The surface this binder covers is a long, helical stretch of leucine, valine and alanine, with a tryptophan set among them and charged side chains along its borders. It belongs to a WXG100 family type VII secretion target from Lentzea albidocapillata. The binder, a 94-residue miniprotein, lies against it mainly through its second and third helices.

Target sequence: MVSLGEVGQRLREVLLKAEQLINALRQAESLAKDACELLGPAGRGSRHEDDYSAVLRHWNDAHVGVGDLVTQAQQVSERIADI

Starting design: MSLRERREEFREVYERTREAVRRDSEASSRVLRALAKFFESQYNVGEPLFEFLEKIREAAEEIGDEELRRLYEELAKEAERNIDALAGSFRAYQ

Folding the sequences together gives this model.
Amino acid sequence: MVSLGEVGQRLREVLLKAEQLINALRQAESLAKDACELLGPAGRGSRHEDDYSAVLRHWNDAHVGVGDLVTQAQQVSERIADI
Amino acid sequence: MSLRERREEFREVYERTREAVRRDSEASSRVLRALAKFFESQYNVGEPLFEFLEKIREAAEEIGDEELRRLYEELAKEAERNIDALAGSFRAYQ
């Protein structure tokens, strides 16, 4: 059985990690936008051209999930505030 | 596959990709440098995500909170989808 102090400490650790995750997600989104602007739709004519296109496709798929992850992290933070 | 095994695989795939990008970036290209930052930012999402999941699970178990446990399970499923997509971008570069 944990004490009230131990519960408080665990909850603070969760909130810290939520903040770190949200910050990382926002930065990743900004850098993905930068990469998309540099790569553009036209190929570059190198052995890496197809690799770059594949990377952007995978990032576009993952980008759809970023907003969901932020929302879910916020829901965890809200639950913790109610405990 | 366990969360620990997914975390280890995610790191290994990233490290191989980071090394490949580093070798290419010696050609002093703006595109390659932007791509290196992009891959690093994807890894920097994964580690906080795995740590966040671990801390939620630990808190839910120690406190015994059913709703926190449910939120953990929902987040873990969404995280698996997003981590698989991110790892796919690492592998596509390789």

Every structure and binding outcome here comes from computation, not experiment. Each design makes its swaps in the incumbent, the best binder so far.

The first design puts aspartate in place of Glu67, a third-helix residue resting on the target's Arg79. Once this swap is made, the predicted interaction is undermined. Asp67 has no lasting contact, probably because it carries the same charge on a shorter arm.

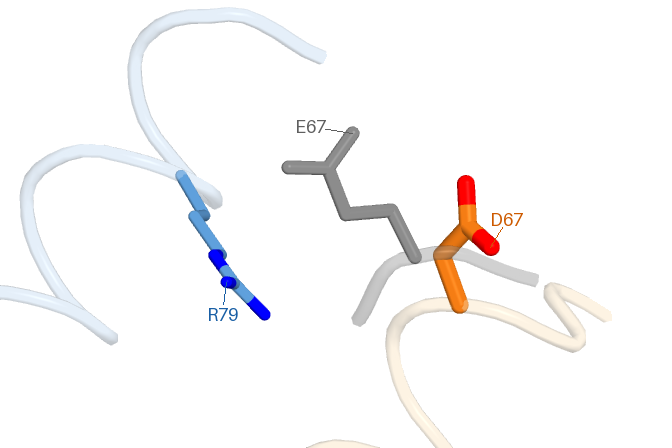
Aspartate (orange) in place of Glu67 (gray), with the target's Arg79 (blue). Each close-up shows one of several predicted models, with close polar atoms joined by dashes; the discussion ignores those that don't recur across predictions.

Next come phenylalanine in place of Leu71, which touches the target's Gln75, Val76 and Arg79, and valine in place of Tyr93, a tail residue lying on its Val55. Versus the incumbent, this variant is predicted to be the weaker binder. Phe71 loses Gln75 and Val93 only grazes the target; either could be responsible.

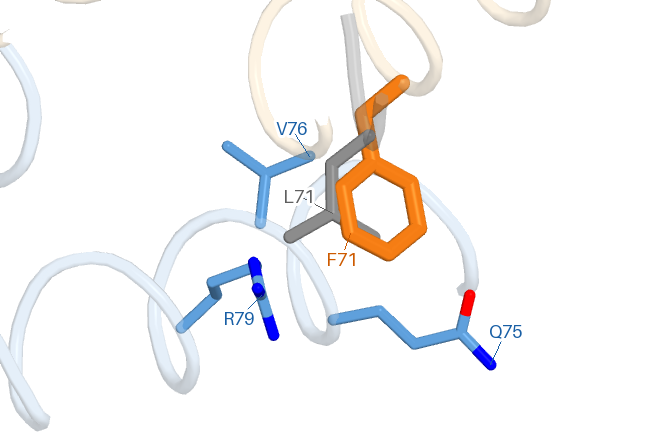
Phenylalanine in place of Leu71, with the target's Gln75, Val76 and Arg79.

On the second helix, alanine goes in place of Glu51, which forms a salt bridge with the target's Lys17. Predicted binding after this swap is sharply reduced. No reliable bound arrangement emerges. Alanine cannot pair with lysine, so the bridge may be an important anchor.

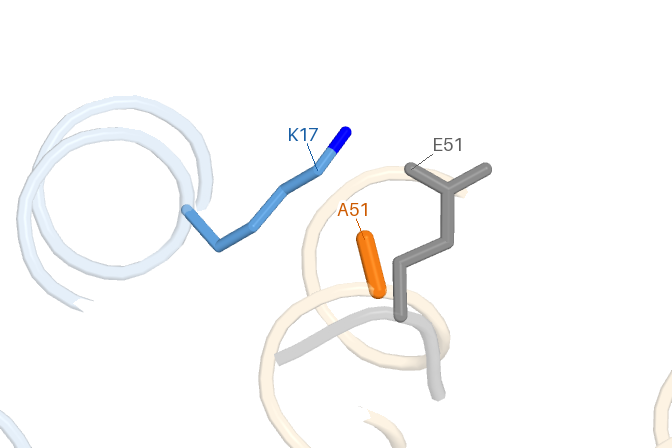
Alanine in place of Glu51, overlaid on the earlier design's pose, with the target's Lys17.

Valine goes in place of Ala79, a third-helix residue that just brushes the target's Leu69. Under this swap, modelled binding is far worse. The binder's placement becomes uncertain, perhaps because a branched side chain does not fit where a methyl group sat.

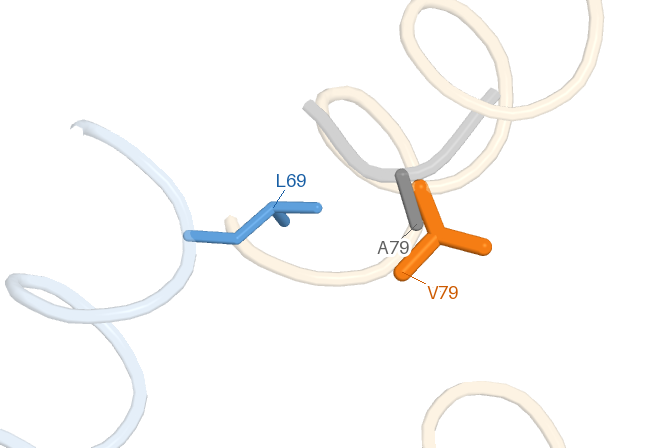
Valine in place of Ala79, with the target's Leu69.

Another design has tryptophan in place of Ile56, which meets the target's Val76 from the second helix. With this change, the computed interaction is severely undermined. The complex cannot be modelled with confidence; the bulky indole plausibly holds the helices apart.

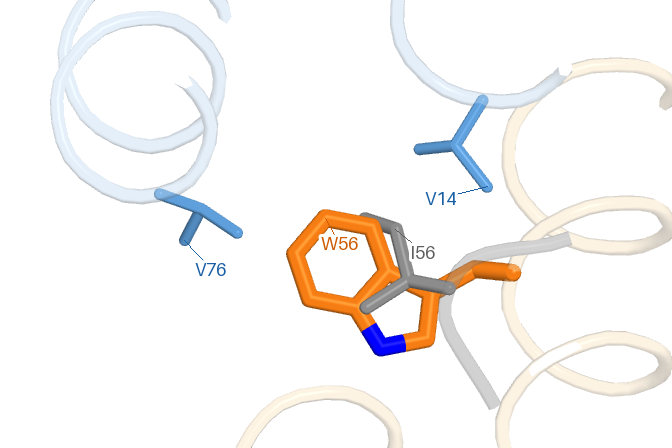
Tryptophan in place of Ile56, with the target's Val14 and Val76.

One turn along, phenylalanine goes in place of Ala59, which skims the target's Arg10 and Val14. This variant is expected to bind much more weakly than the incumbent. Again no trustworthy pose appears, suggesting that light contact need not mean room for a ring.

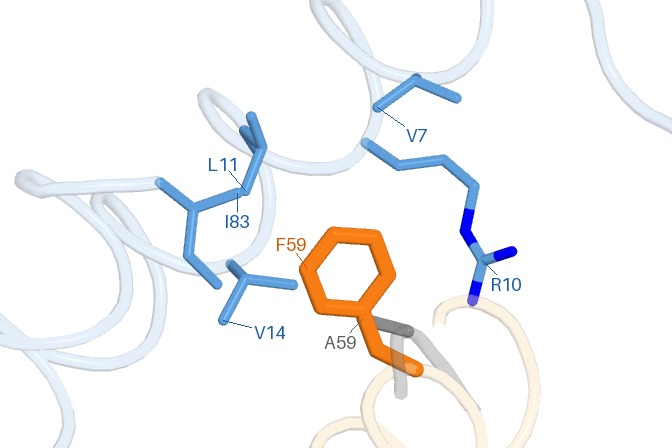
Phenylalanine in place of Ala59, with the target's Val7, Arg10, Leu11, Val14 and Ile83.

The next design combines valine in place of Ile56, against the target's Val76, with leucine in place of Ile63, against its Val7 and Leu11. Predicted binding after these swaps is improved, and both are carried forward. Val56 keeps Val76, Leu63 keeps Val7, and the binder's Asn82 gains a hydrogen bond to the target's backbone at Ala62. Modest reshaping may let the helices settle better, though neither swap can be credited alone.

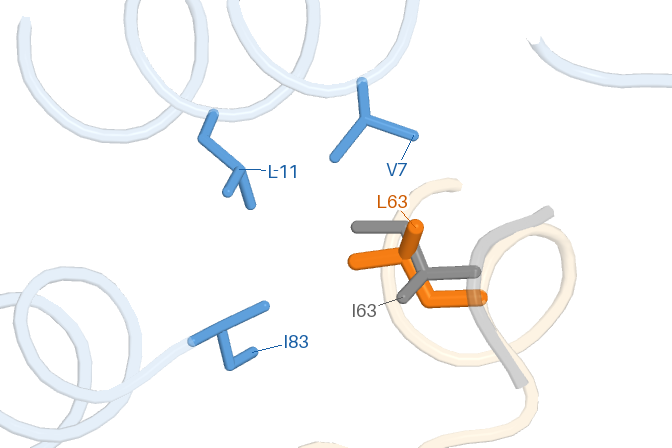
Leucine in place of Ile63, with the target's Val7, Leu11 and Ile83.

Alanine then goes in place of Pro48, which sits within the second helix against the target's Leu21 and Ala24. Under this swap, modelled binding is far better, and the design becomes the incumbent. Ala48 still touches Leu21, while the binder's Lys37 and Phe38 pick up the target's Leu31. Proline lacks the backbone amide hydrogen that helices use, so alanine probably allows a more regular helix along this surface.

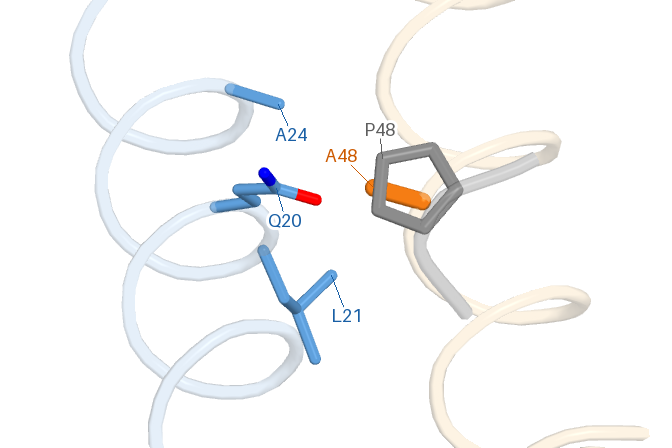
Alanine in place of Pro48, with the target's Gln20, Leu21 and Ala24.

In the same helix come proline in place of Phe39, which touches the target's Val55, and isoleucine in place of Val45, which touches its Ala24 and Leu25. Once both are made, the predicted interaction is greatly undermined. Ile45 extends to the target's Ala28, but Pro39 holds no stable contact. Losing the ring and disturbing the helix is a likely cause, although the swaps are not tested separately.

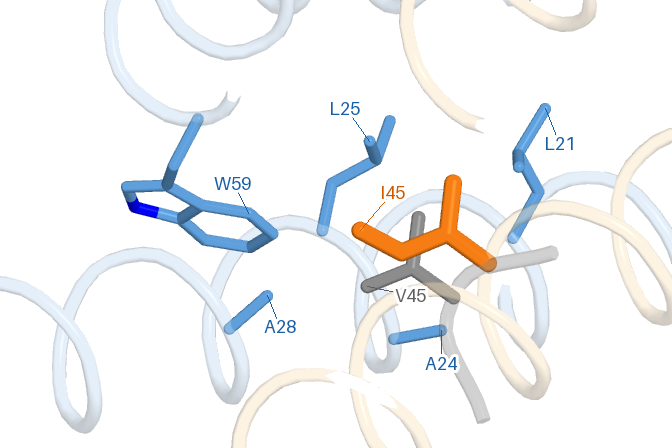
Isoleucine in place of Val45, with the target's Leu21, Ala24, Leu25, Ala28 and Trp59.

Glutamate in place of Leu71 brings charge to a position lying on the target's Gln75, Val76 and Arg79. The variant is predicted to bind about as well as the incumbent, which stays. Glu71 forms a salt bridge with Arg79, but the binder's Asp65 loses its own, so the swap seems merely to exchange partners.

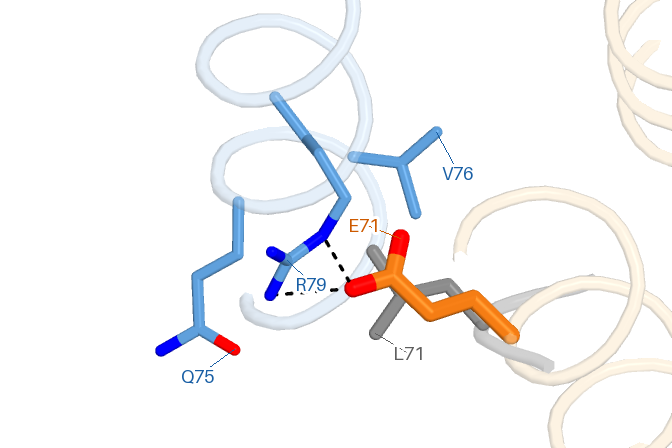
Glutamate in place of Leu71, with the target's Gln75, Val76 and Arg79.

Early in the second helix, glutamate goes in place of Arg30, which has no persistent contact with the target. Computed binding after this swap is improved, and it is kept. Glu30 leans on the target's Leu38, and the binder's nearby loop engages: Asp24 hydrogen-bonds to the target's His48, and Glu26 meets its Arg47. Reversing the charge may ease the approach to that arginine.

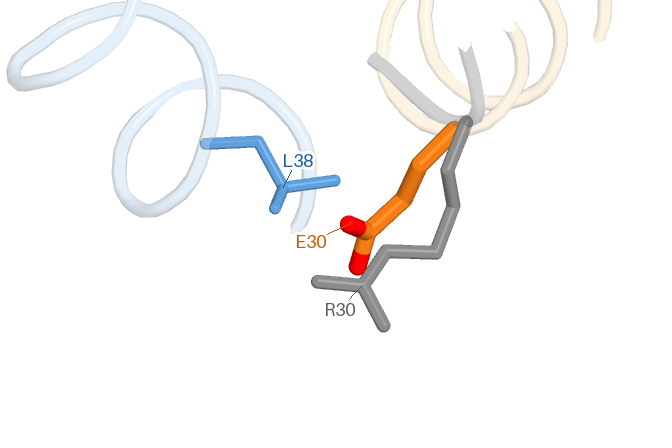
Glutamate in place of Arg30, with the target's Leu38.

The following design has glutamate in place of Asp24, the loop partner of the target's His48, and arginine in place of Glu74, which scarcely reaches its Gln72. Under these swaps, predicted binding is far worse. Arg74 hydrogen-bonds to the target's Gln75, but Glu24 nearly lets go of His48, and the binder's Glu26 and Glu30 lose packing contacts. The disturbed loop may outweigh the new bond.

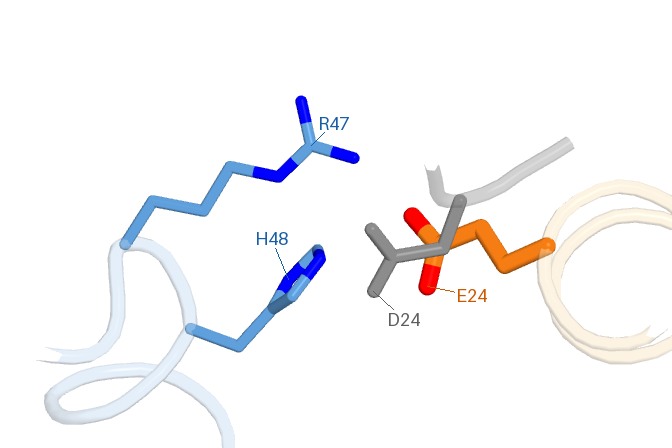
Glutamate in place of Asp24, with the target's Arg47 and His48.

Glutamate in place of Asp24, beside the target's His48, is now tried alone. Once it is made, the modelled interaction is heavily undermined, so this swap suffices without Arg74. Glu24 retains the hydrogen bond and packing with His48, yet the binder's Glu26 again slips off the target's Arg47. The extra methylene may shift the loop, though the contacts hardly explain so large a loss.

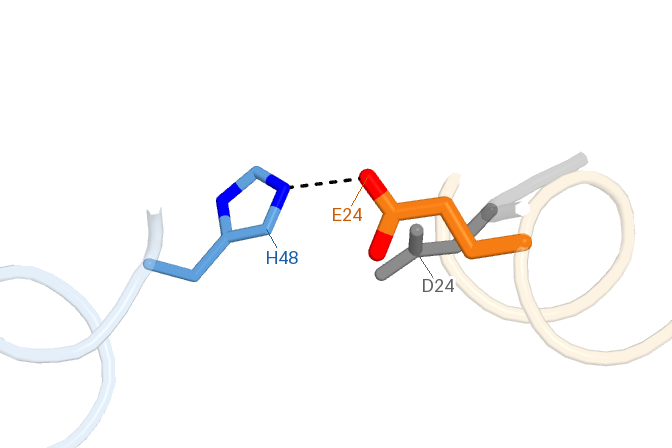
Glutamate in place of Asp24, with the target's His48.

Valine in place of Phe39, which rests on the target's Val55, is paired with methionine in place of Glu62, the salt-bridge partner of its Arg10. Versus the incumbent, this is expected to be the weaker binder. Val39 falls out of contact, while Met62 touches the target's Val2, Val7 and Arg10 without pairing charges. The missing ring, the missing bridge or both could account for it.

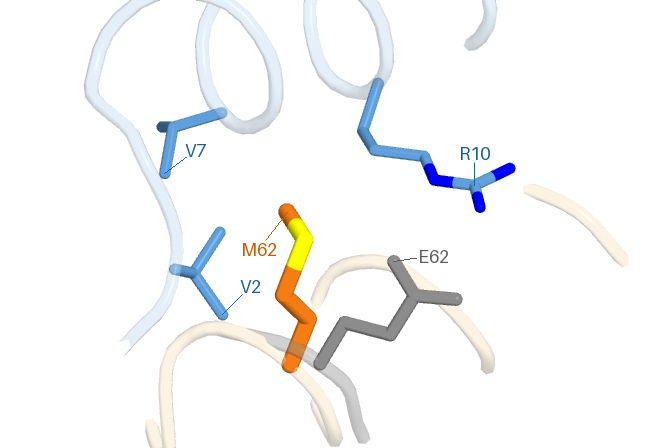
Methionine in place of Glu62, with the target's Val2, Val7 and Arg10.

Lysine goes in place of Leu63, which meets the target's Val2, Val7 and Ile83 at the end of the second helix. Predicted binding afterward is essentially unchanged, and leucine stays. Lys63 keeps only Ile83, suggesting that this edge position contributes little.

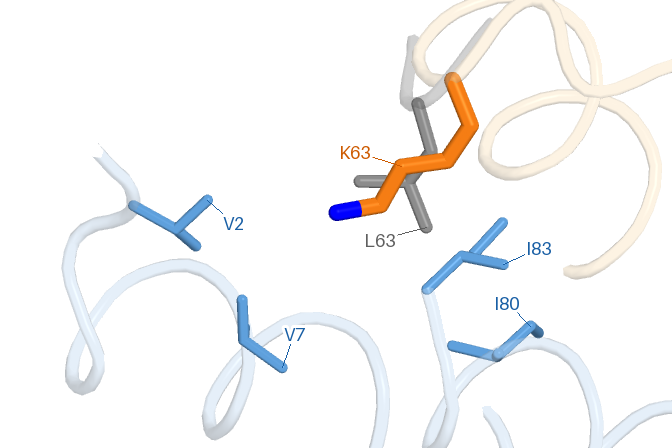
Lysine in place of Leu63, with the target's Val2, Val7, Ile80 and Ile83.

Isoleucine in place of Leu63 returns the starting residue to that same patch. Under this swap, modelled binding is largely unaffected, and the incumbent stands. Ile63 keeps leucine's contacts and adds the target's Arg10. This hints that Val56 supplied the earlier joint gain, although the binder has since changed elsewhere.

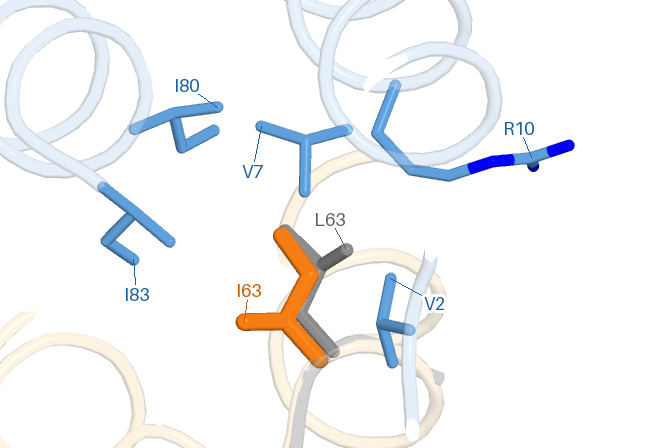
Isoleucine in place of Leu63, with the target's Val2, Val7, Arg10, Ile80 and Ile83.

The best design overall has glutamate in place of Arg30, alanine in place of Pro48, valine in place of Ile56 and leucine in place of Ile63. It is predicted to bind far better than the start, with a confidently modelled interface.

Final design: MSLRERREEFREVYERTREAVRRDSEASSEVLRALAKFFESQYNVGEALFEFLEKVREAAEELGDEELRRLYEELAKEAERNIDALAGSFRAYQ

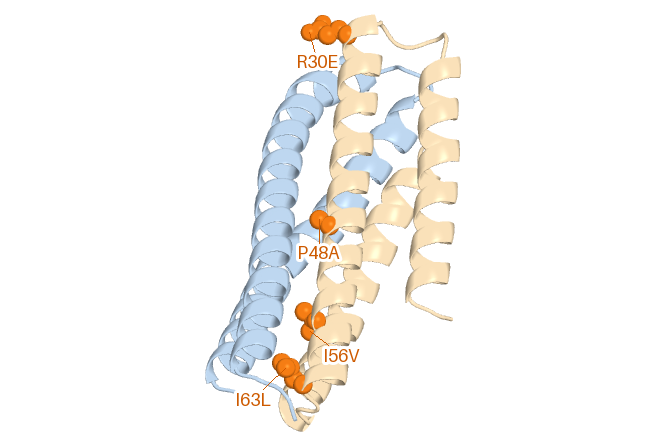
The final complex, with the target pale blue, the binder pale orange and side chains that differ from the start as orange spheres.

Against this target, the predictions favor an unbroken helix with a closely fitted nonpolar face. The binder's Phe38 and Phe39 cover the region around the target's Val55, and its Val45, Leu49 and Phe52 continue the strip, with Leu71 and Leu86 alongside. Small side chains are preferred at binder positions 48, 56, 59 and 79, whereas position 63 is tolerant.

Around that core, the predictions favor acidic binder residues facing the target's basic ones: Glu51 with Lys17, Glu62 with Arg10, Glu26 with Arg47, and Asp65 and Glu67 near Arg79. They also favor glutamate at position 30 and the short Asp24 beside the target's His48. They argue against proline within the second helix, large rings at 56 or 59, removing the charge at 51, and treating aspartate and glutamate as interchangeable.